Engineer: The target is a DUF2314 domain-containing protein from Brachyspira, possibly just one domain of it: MIKFYLENAFELNKEYPDTFKIPPQKEIDSLKLDDYVKLIFTEENAVPERMWVKITNINGDNFTGILDNDPYCLKSVKCGDKIVFKTENIIDTYLNS

The starting nanobody, numbered sequentially, is: QVQLQESGGGLVQAGGSLRLSCTTSGLTPDVYALSWFRQAPGEEREFVGAILWFDGRADYADSVKGRFTISRDNAKNTFYLQMNSLKTEDTAVYYCAALDGGGRRRAGNLIYWGQGTQVTVSS

In silico complex, binder last:
Amino acid sequence: MIKFYLENAFELNKEYPDTFKIPPQKEIDSLKLDDYVKLIFTEENAVPERMWVKITNINGDNFTGILDNDPYCLKSVKCGDKIVFKTENIIDTYLNS
Amino acid sequence: QVQLQESGGGLVQAGGSLRLSCTTSGLTPDVYALSWFRQAPGEEREFVGAILWFDGRADYADSVKGRFTISRDNAKNTFYLQMNSLKTEDTAVYYCAALDGGGRRRAGNLIYWGQGTQVTVSS
């Protein structure tokens, strides 16, 4: 069964601080419903894909959103899917203003 | 403009080796990976391997692990697929690709493809 997982951006930033950047905490704290975050979706036997998710629910460090891209290579996820994720998974933000 | 050009394909006997090259130009700062894919007749295009920018490590599909190696030459804007211990099952058109995260704009994920190069492994 093909499954995806989300990469932990905090761990990647800690291990590769010069080459893997994460949003400042201030940007993460400013997220609200209908903002977008970028996550890394990874499957075995596939290249990871960096895709946008529109936030639909925020409860502390726990988020739910809707995937806003179709993957090119991943098989376990598609545009419109509900994505459950945490603050630690966020690699970028796009704030609707 | 982002351009990728494969070369080095051809006919090779099973058990042999072949090195493919992918010359790149116009890559954006948001490109985060270079990858090889392949497509055999009547099949979907499948992942072969990739190299990621942030850690410089390569990852491979199970079907080629231990036989294929990806490397880069940044001075030549070229990355390579070294294919060893080739099998007839490796016969396919091989594509290089660049994966672009779209930056901070909501453009979404982008993939740029080369034209492909044929690899034929005879028994």
């Amino acid at each position: 069964m093909i499954k995806f997982y989300l990469e932990n951006a905090f761990e990647l930033n800690k291990e590769y601080p010069d080459t893997f950047k994460i949003p400042p905490q201030k940007e993460i704290d400013s997220l609200k419903l209908d903002d977008y975050v970028k996550l890394i979706f990874t499957e075995e036997n596939a290249v990871p894909e960096r895709m946008w998710v529109k936030i639909t629910n925020i409860n502390g460090d726990n988020f739910t959103g809707i995937l806003d891209n179709d993957p090119y290579c991943l098989k376990s996820v598609k545009c419109g899917d509900k994505i459950v994720f945490k603050t630690e998974n966020i690699i970028d933000t796009y704030l609707n203003s | 403009q982002v351009q990728l050009q494969e070369s080095g394909g051809g006919l090779v006997q099973a058990g042999g080796s072949l090195r493919l090259s992918c010359t790149t130009s116009g890559l954006t700062p948001d490109v985060y990976a270079l990858s090889w894919f392949r497509q055999a007749p009547g099949e979907e295009r499948e992942f072969v391997g990739a190299i990621l920018w942030f850690d410089g490590r390569a990852d491979y599909a199970d079907s080629v692990k231990g036989r294929f190696t990806i490397s880069r030459d940044n001075a030549k804007n070229t990355f390579y697929l070294q294919m060893n211990s080739l099998k007839t099952e490796d016969t396919a058109v091989y594509y290089c690709a660049a994966l672009d995260g779209g930056g901070r704009r909501r453009a979404g994920n982008l993939i740029y493809w080369g034209q492909g190069t044929q690899v034929t492994v005879s028994s």

Analyst: Every structure and binding change here is computed, with no measurement to confirm it.

Engineer: The first design changes the binder's aspartate 55 to serine in CDR2, where it rests against target Tyr16. Is that a weaker or stronger partner?

Analyst: Stronger, the prediction says, so it becomes the incumbent. Ser55 keeps the same contact. A small neutral side chain may be easier to shelter beside an aromatic ring than a carboxylate.

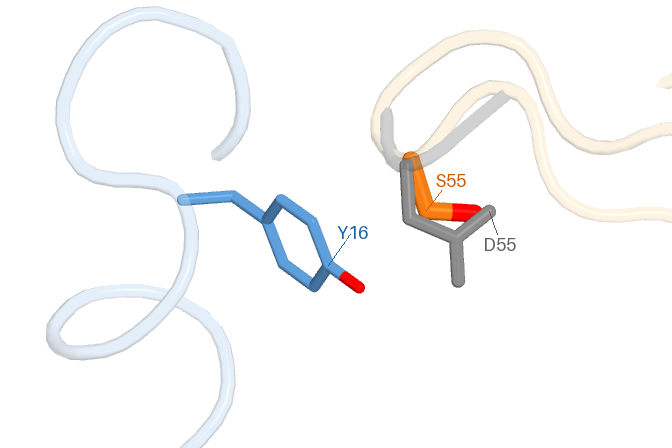
Aspartate 55 to serine beside target Tyr16, with the old side chain gray, the new one orange and the target blue. Only one of the repeated predictions is pictured each time, with dashes for its possible hydrogen bonds; a bond that most other predictions lack is treated as absent in the text.

Engineer: Next come serine 35 to methionine, leucine 99 to isoleucine, arginine 106 to serine and glycine 108 to leucine. The first two sit by target Val47. In CDR3, Arg106 lies against target Tyr36, Trp52 and Tyr94 and pairs with Asp68, while Gly108 grazes that area. Up, down or flat?

Analyst: Sharply down in the prediction. Binder Met35 and Ile99 contact target Val47, and Leu108 reaches target Asp70, but Ser106 gives up both aromatic packing and salt bridge. That loss is a plausible cause, though it isn't isolated.

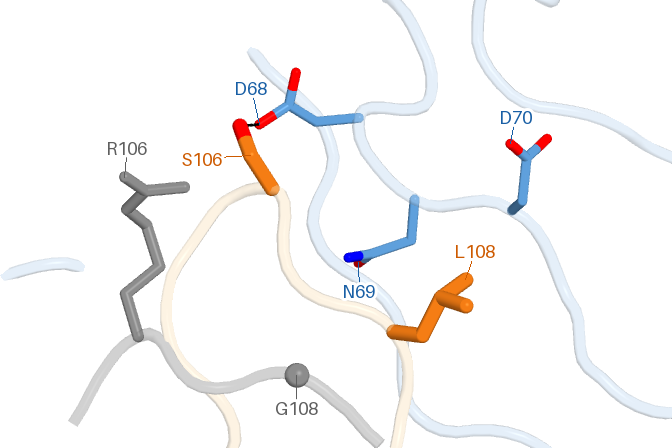
Arginine 106 to serine and glycine 108 to leucine near target Asp68, Asn69 and Asp70, with the old binder laid onto the new pose.

Engineer: Would leucine 52 to methionine, arginine 57 to tryptophan, asparagine 109 to lysine and isoleucine 111 to leucine improve the binder? Leu52 touches target Pro48, Arg57 bonds to target Glu15 and Tyr16, and Asn109 to target Glu49. Both 109 and 111 meet target Tyr72.

Analyst: Probably not; it is predicted to be far worse. No reliable binding arrangement emerges, so there are no new contacts to explain why.

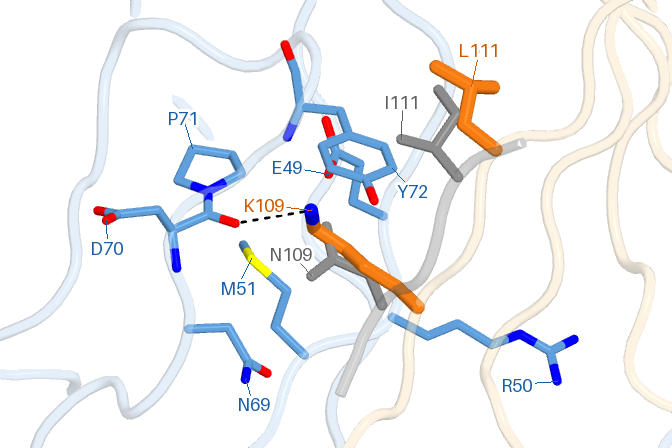
Asparagine 109 to lysine and isoleucine 111 to leucine near target Glu49, Arg50 and Tyr72.

Engineer: Take tyrosine 32 to leucine, serine 35 to methionine, leucine 99 to histidine and arginine 106 to asparagine. CDR1's Tyr32 hydrogen-bonds to the backbone of target Pro48 and Arg50, Ser35 and Leu99 adjoin target Val47, and Arg106 holds the target's aromatic patch and Asp68. Tighter or looser?

Analyst: Much looser by prediction, and its placement is uncertain. Leucine lacks tyrosine's hydroxyl and asparagine lacks arginine's reach, so several anchors may go at once.

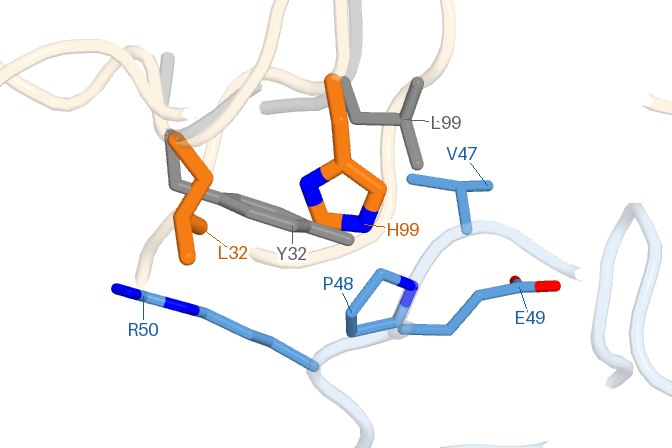
Tyrosine 32 to leucine and leucine 99 to histidine near target Val47 to Arg50, with the variant laid onto the earlier pose.

Engineer: Now tyrosine 32 to phenylalanine, phenylalanine 54 to threonine, glycine 102 to proline and glycine 103 to arginine. Tyr32 makes those backbone bonds, Phe54 nestles among target Leu12, Tyr16, Thr19 and Phe20, and the glycines adjoin target Lys38. Weaker or stronger?

Analyst: Far weaker, the modelling suggests, with no dependable pose. Losing the hydroxyl at 32, losing the ring at 54 or restricting CDR3 could each contribute.

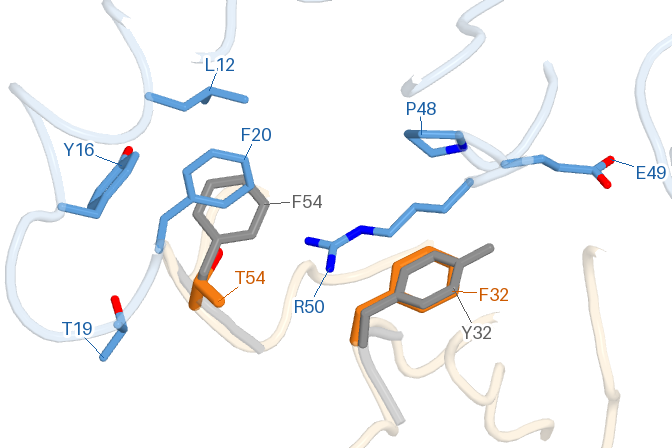
Phenylalanine 54 to threonine and tyrosine 32 to phenylalanine near target Tyr16, Phe20, Pro48 and Arg50.

Engineer: Within CDR3, consider glycine 102 to tyrosine, arginine 106 to proline, alanine 107 to valine and isoleucine 111 to valine. Gly102 skims target Lys38, Ala107 skims target Trp52 and Asn69, Arg106 holds the aromatic patch and Asp68, and Ile111 meets target Tyr72. Which way does binding go?

Analyst: Flat, as computed, so the incumbent stays. Pro106 loses the salt bridge but still lies against target Tyr36, Trp52 and Tyr94. Val111 keeps its contact, while Tyr102 and Val107 contribute little. Packing at 106 may matter more than charge, although the other mutations could mask a cost.

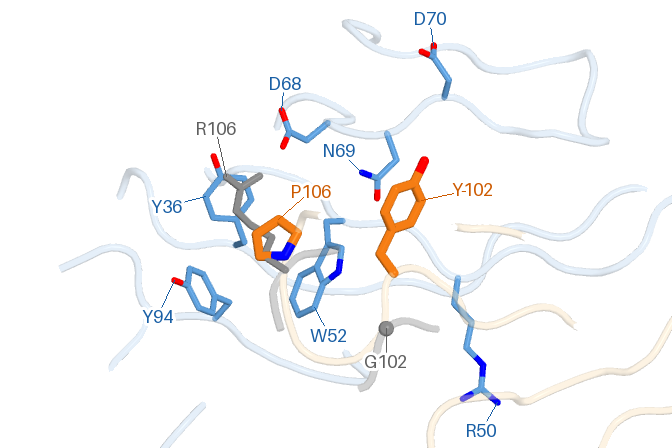
Arginine 106 to proline and glycine 102 to tyrosine near target Tyr36, Trp52, Asp68 and Tyr94.

Engineer: Would phenylalanine 54 to tyrosine, glycine 101 to serine, asparagine 109 to threonine and isoleucine 111 to phenylalanine help? Phe54 occupies the target's pocket around Phe20, Gly101's backbone bonds to target Lys38, Asn109 bonds to target Glu49, and Ile111 meets target Tyr72.

Analyst: Probably, yes; the prediction improves, and all four carry forward. Tyr54 keeps the pocket contacts, Ser101 adds a side-chain bond to target Lys38, and Thr109 bonds to target Arg50's backbone. Phe111 spans target Val47, Glu49, Tyr72 and Cys73, and binder Trp113 now engages Tyr72 too. Broader packing and added hydrogen bonds may share the credit.

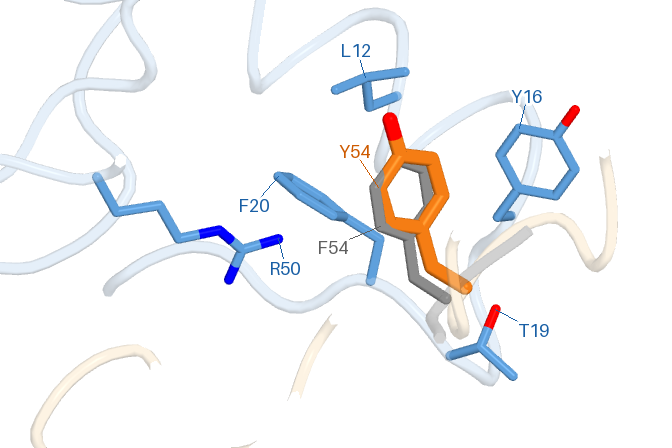
Phenylalanine 54 to tyrosine among target Leu12, Tyr16, Thr19 and Phe20.

Engineer: Then tyrosine 54 to leucine alone, replacing the ring in that pocket and its backbone bond to target Thr19. Does it hold more tightly or more loosely?

Analyst: Far more loosely, as modelled. Leu54 touches the same pocket residues, but the Thr19 bond disappears, as do binder Ser55's contact with target Tyr16 and binder Trp113's bond to target Tyr72. Hydrophobicity alone seems insufficient; a flat ring probably seats the loop better.

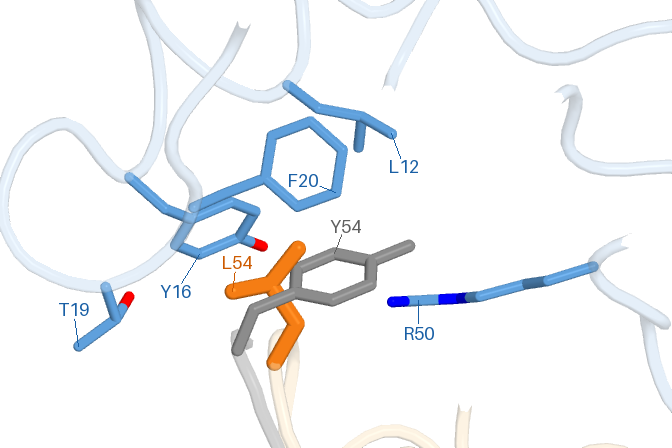
Tyrosine 54 to leucine among target Leu12, Tyr16, Thr19 and Phe20.

Engineer: What about tyrosine 54 to aspartate, arginine 57 to isoleucine, leucine 99 to asparagine and phenylalanine 111 to leucine? Tyr54 fills the pocket, Arg57 now only brushes target Tyr16, Leu99 touches target Val47, and Phe111 covers the target's Val47 and Tyr72 patch. Weaker or stronger?

Analyst: Predicted to be much weaker. Asp54 pairs with target Arg50 but loses Leu12 and Tyr16, and Leu111 retains only target Tyr72. Ile57 meets target Tyr16, and Asn99 stays by target Val47. The new salt bridge apparently cannot make up for the lost packing.

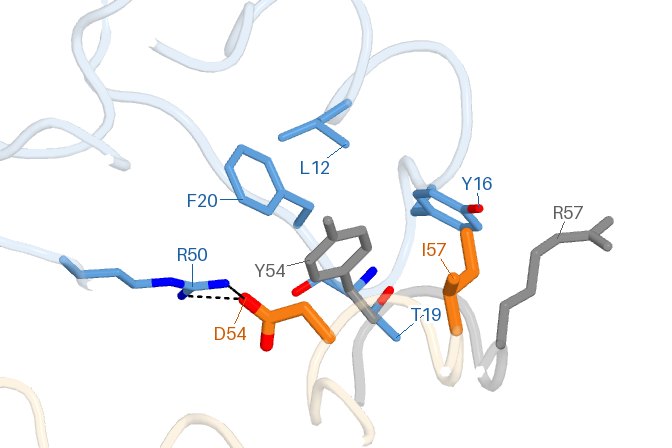
Tyrosine 54 to aspartate and arginine 57 to isoleucine near target Tyr16, Phe20 and Arg50.

Engineer: Next are tryptophan 53 to leucine, glycine 103 to proline, arginine 105 to isoleucine and alanine 107 to glutamine. Trp53 has no lasting contact, Gly103 grazes target Lys38, Arg105's backbone bonds to target Trp52, and Ala107 lightly touches Trp52 too. Up, down or flat?

Analyst: Up in the prediction, making this the incumbent. The backbone bond to target Trp52 now comes from Gln107. Leu53 and Ile105 make no steady contact, and Pro103 only slight ones. The contacts don't explain the gain, though proline might stiffen CDR3 in a useful shape.

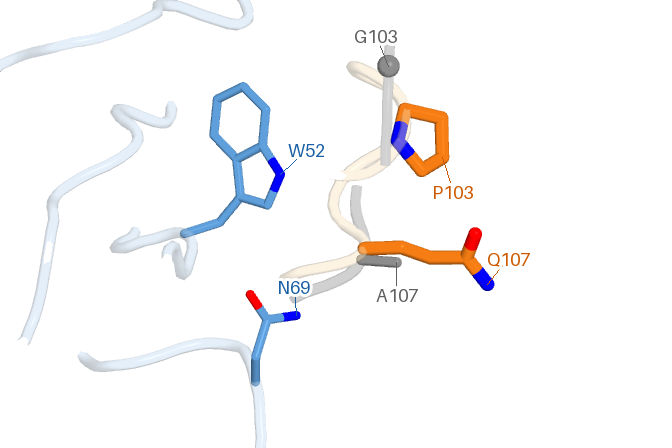
Alanine 107 to glutamine and glycine 103 to proline near target Trp52 and Asn69.

Engineer: Would serine 35 to asparagine, tyrosine 54 to phenylalanine, leucine 99 to methionine and serine 101 to threonine improve on that? Ser35 and Leu99 border target Val47, Tyr54 fills the pocket, and Ser101 bonds to target Lys38 through backbone and side chain.

Analyst: Probably not; the computed result is far worse. Phe54 keeps the pocket contacts, Asn35 stays marginal, and Met99 adds target Glu49. Thr101 loses the backbone bond, and binder Arg104 loses target Asp92 and Thr93. CDR3 may shift, but no single mutation can be blamed.

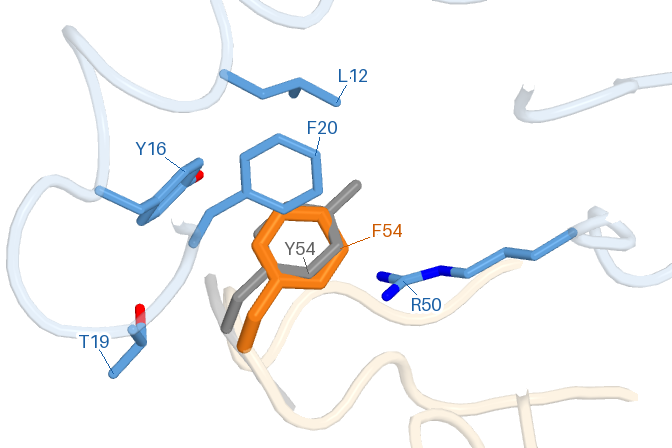
Tyrosine 54 to phenylalanine among target Leu12, Tyr16, Thr19 and Phe20.

Engineer: Take just glycine 102 to alanine, whose backbone now bonds to target Lys38. Tighter or looser?

Analyst: Neither; it is expected to bind about as well, so glycine stays. Ala102 only brushes Lys38, and binder Arg104 again loses target Asp92 and Thr93. Those bonds therefore seem dispensable, and probably don't explain the previous drop alone.

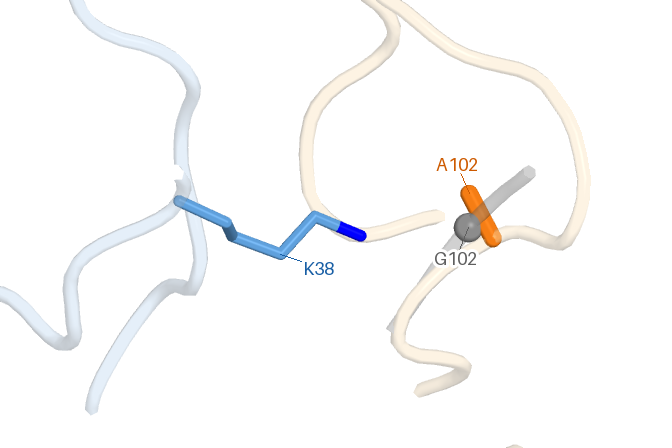
Glycine 102 to alanine beside target Lys38.

Engineer: And tyrosine 54 to proline, replacing the residue that fills the pocket and bonds to target Thr19? Weaker or stronger?

Analyst: Far weaker, by the prediction. Pro54 reaches only target Tyr16, and binder Trp113 loses its bond to target Tyr72. Proline is short and has no backbone NH, which probably costs both the pocket packing and the Thr19 bond.

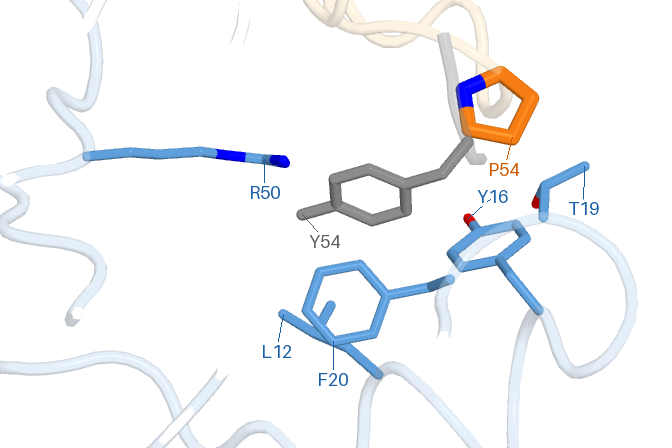
Tyrosine 54 to proline near target Leu12, Tyr16, Thr19 and Phe20.

Engineer: Now tyrosine 54 to lysine, serine 55 to asparagine, glycine 108 to aspartate and phenylalanine 111 to methionine. Tyr54 occupies the pocket, Ser55 touches target Tyr16, Gly108's backbone bonds to target Asn69, and Phe111 spans target Val47 and Tyr72. Up, down or flat?

Analyst: Steeply down as modelled, without a trustworthy pose. Removing both aromatic rings and putting charge into a largely nonpolar pocket are plausible causes.

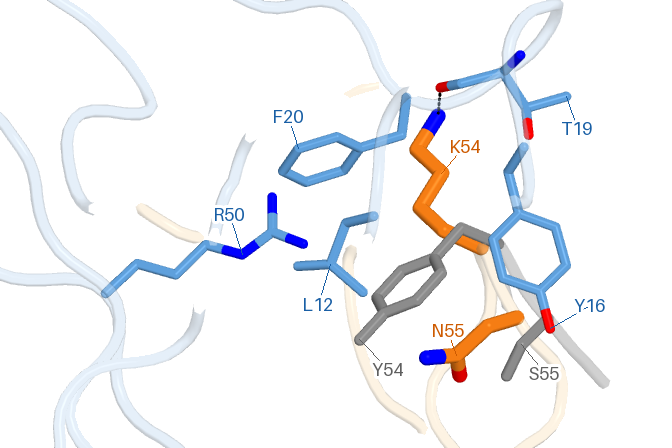
Tyrosine 54 to lysine and serine 55 to asparagine near target Tyr16, Thr19 and Phe20.

Engineer: Would tyrosine 32 to tryptophan, serine 101 to glycine, glycine 102 to alanine and arginine 106 to threonine help? Tyr32 bonds to target Pro48's backbone, Ser101 and Gly102 to target Lys38, and Arg106 engages target Tyr36, Asp68, Asn69 and Tyr94.

Analyst: Probably not; it is predicted to be worse. Trp32 keeps its packing but loses the hydrogen bond, Gly101 loses the side-chain bond, and Thr106 merely grazes target Asn69. Binder Ile105 picks up target Tyr36 and Trp52, perhaps softening the loss. Ala102 was neutral alone, so the others are likelier causes.

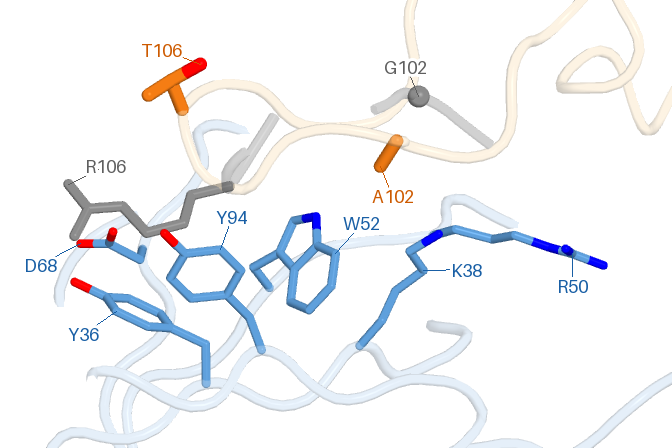
Arginine 106 to threonine and glycine 102 to alanine near target Tyr36, Lys38, Trp52 and Asp68.

Engineer: Consider serine 55 to histidine, where serine leans on target Tyr16. Tighter or looser than the incumbent?

Analyst: Neither; predicted binding is about the same, and serine stays. His55 keeps the contact. With two mostly uncharged residues performing alike, the earlier gain here may have come from removing aspartate's charge.

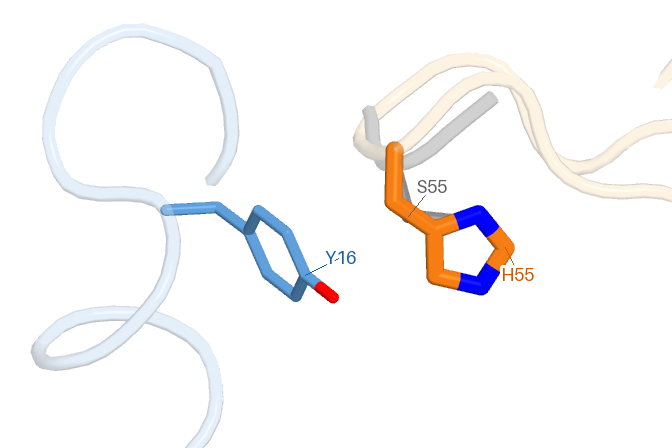
Serine 55 to histidine beside target Tyr16.

Engineer: Which design is best overall?

Analyst: The incumbent, predicted to bind far better than the start, with a confidently modelled interface. It carries Leu53, Tyr54, Ser55, Ser101, Pro103, Ile105, Gln107, Thr109 and Phe111: QVQLQESGGGLVQAGGSLRLSCTTSGLTPDVYALSWFRQAPGEEREFVGAILLYSGRADYADSVKGRFTISRDNAKNTFYLQMNSLKTEDTAVYYCAALDSGPRIRQGTLFYWGQGTQVTVSS

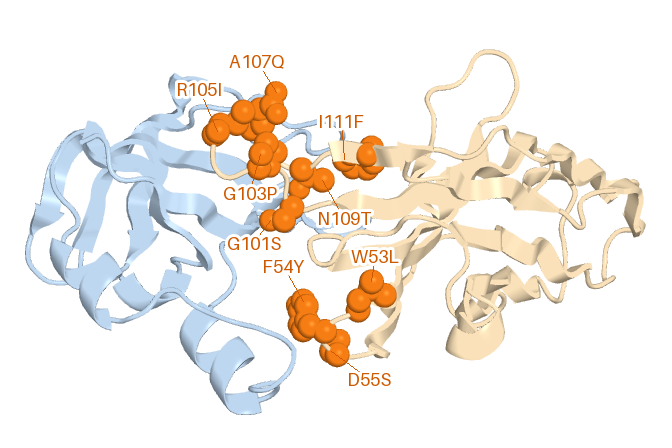
The final complex, with the target pale blue, the binder pale orange and side chains that differ from the start as orange spheres.

Engineer: What does this target want from a binder?

Analyst: The predictions most clearly favor an aromatic ring at binder position 54, among target Leu12, Tyr16, Thr19 and Phe20, with an uncharged neighbor at 55. From grouped mutations, they also favor Phe111 across target Val47 and Tyr72, Ser101 bonding to target Lys38, and Thr109 and Tyr32 bonding to the target's backbone. Position 106 appears to need packing against target Tyr36 and Tyr94, which arginine supplies along with a salt bridge. Binder framework residues Phe37, Phe47 and Trp113 add contacts but were never varied.

The predictions argue against leucine or proline at 54 and, less directly, against charge there, aspartate at 55, small polar residues at 106, and trading aromatic packing for a salt bridge.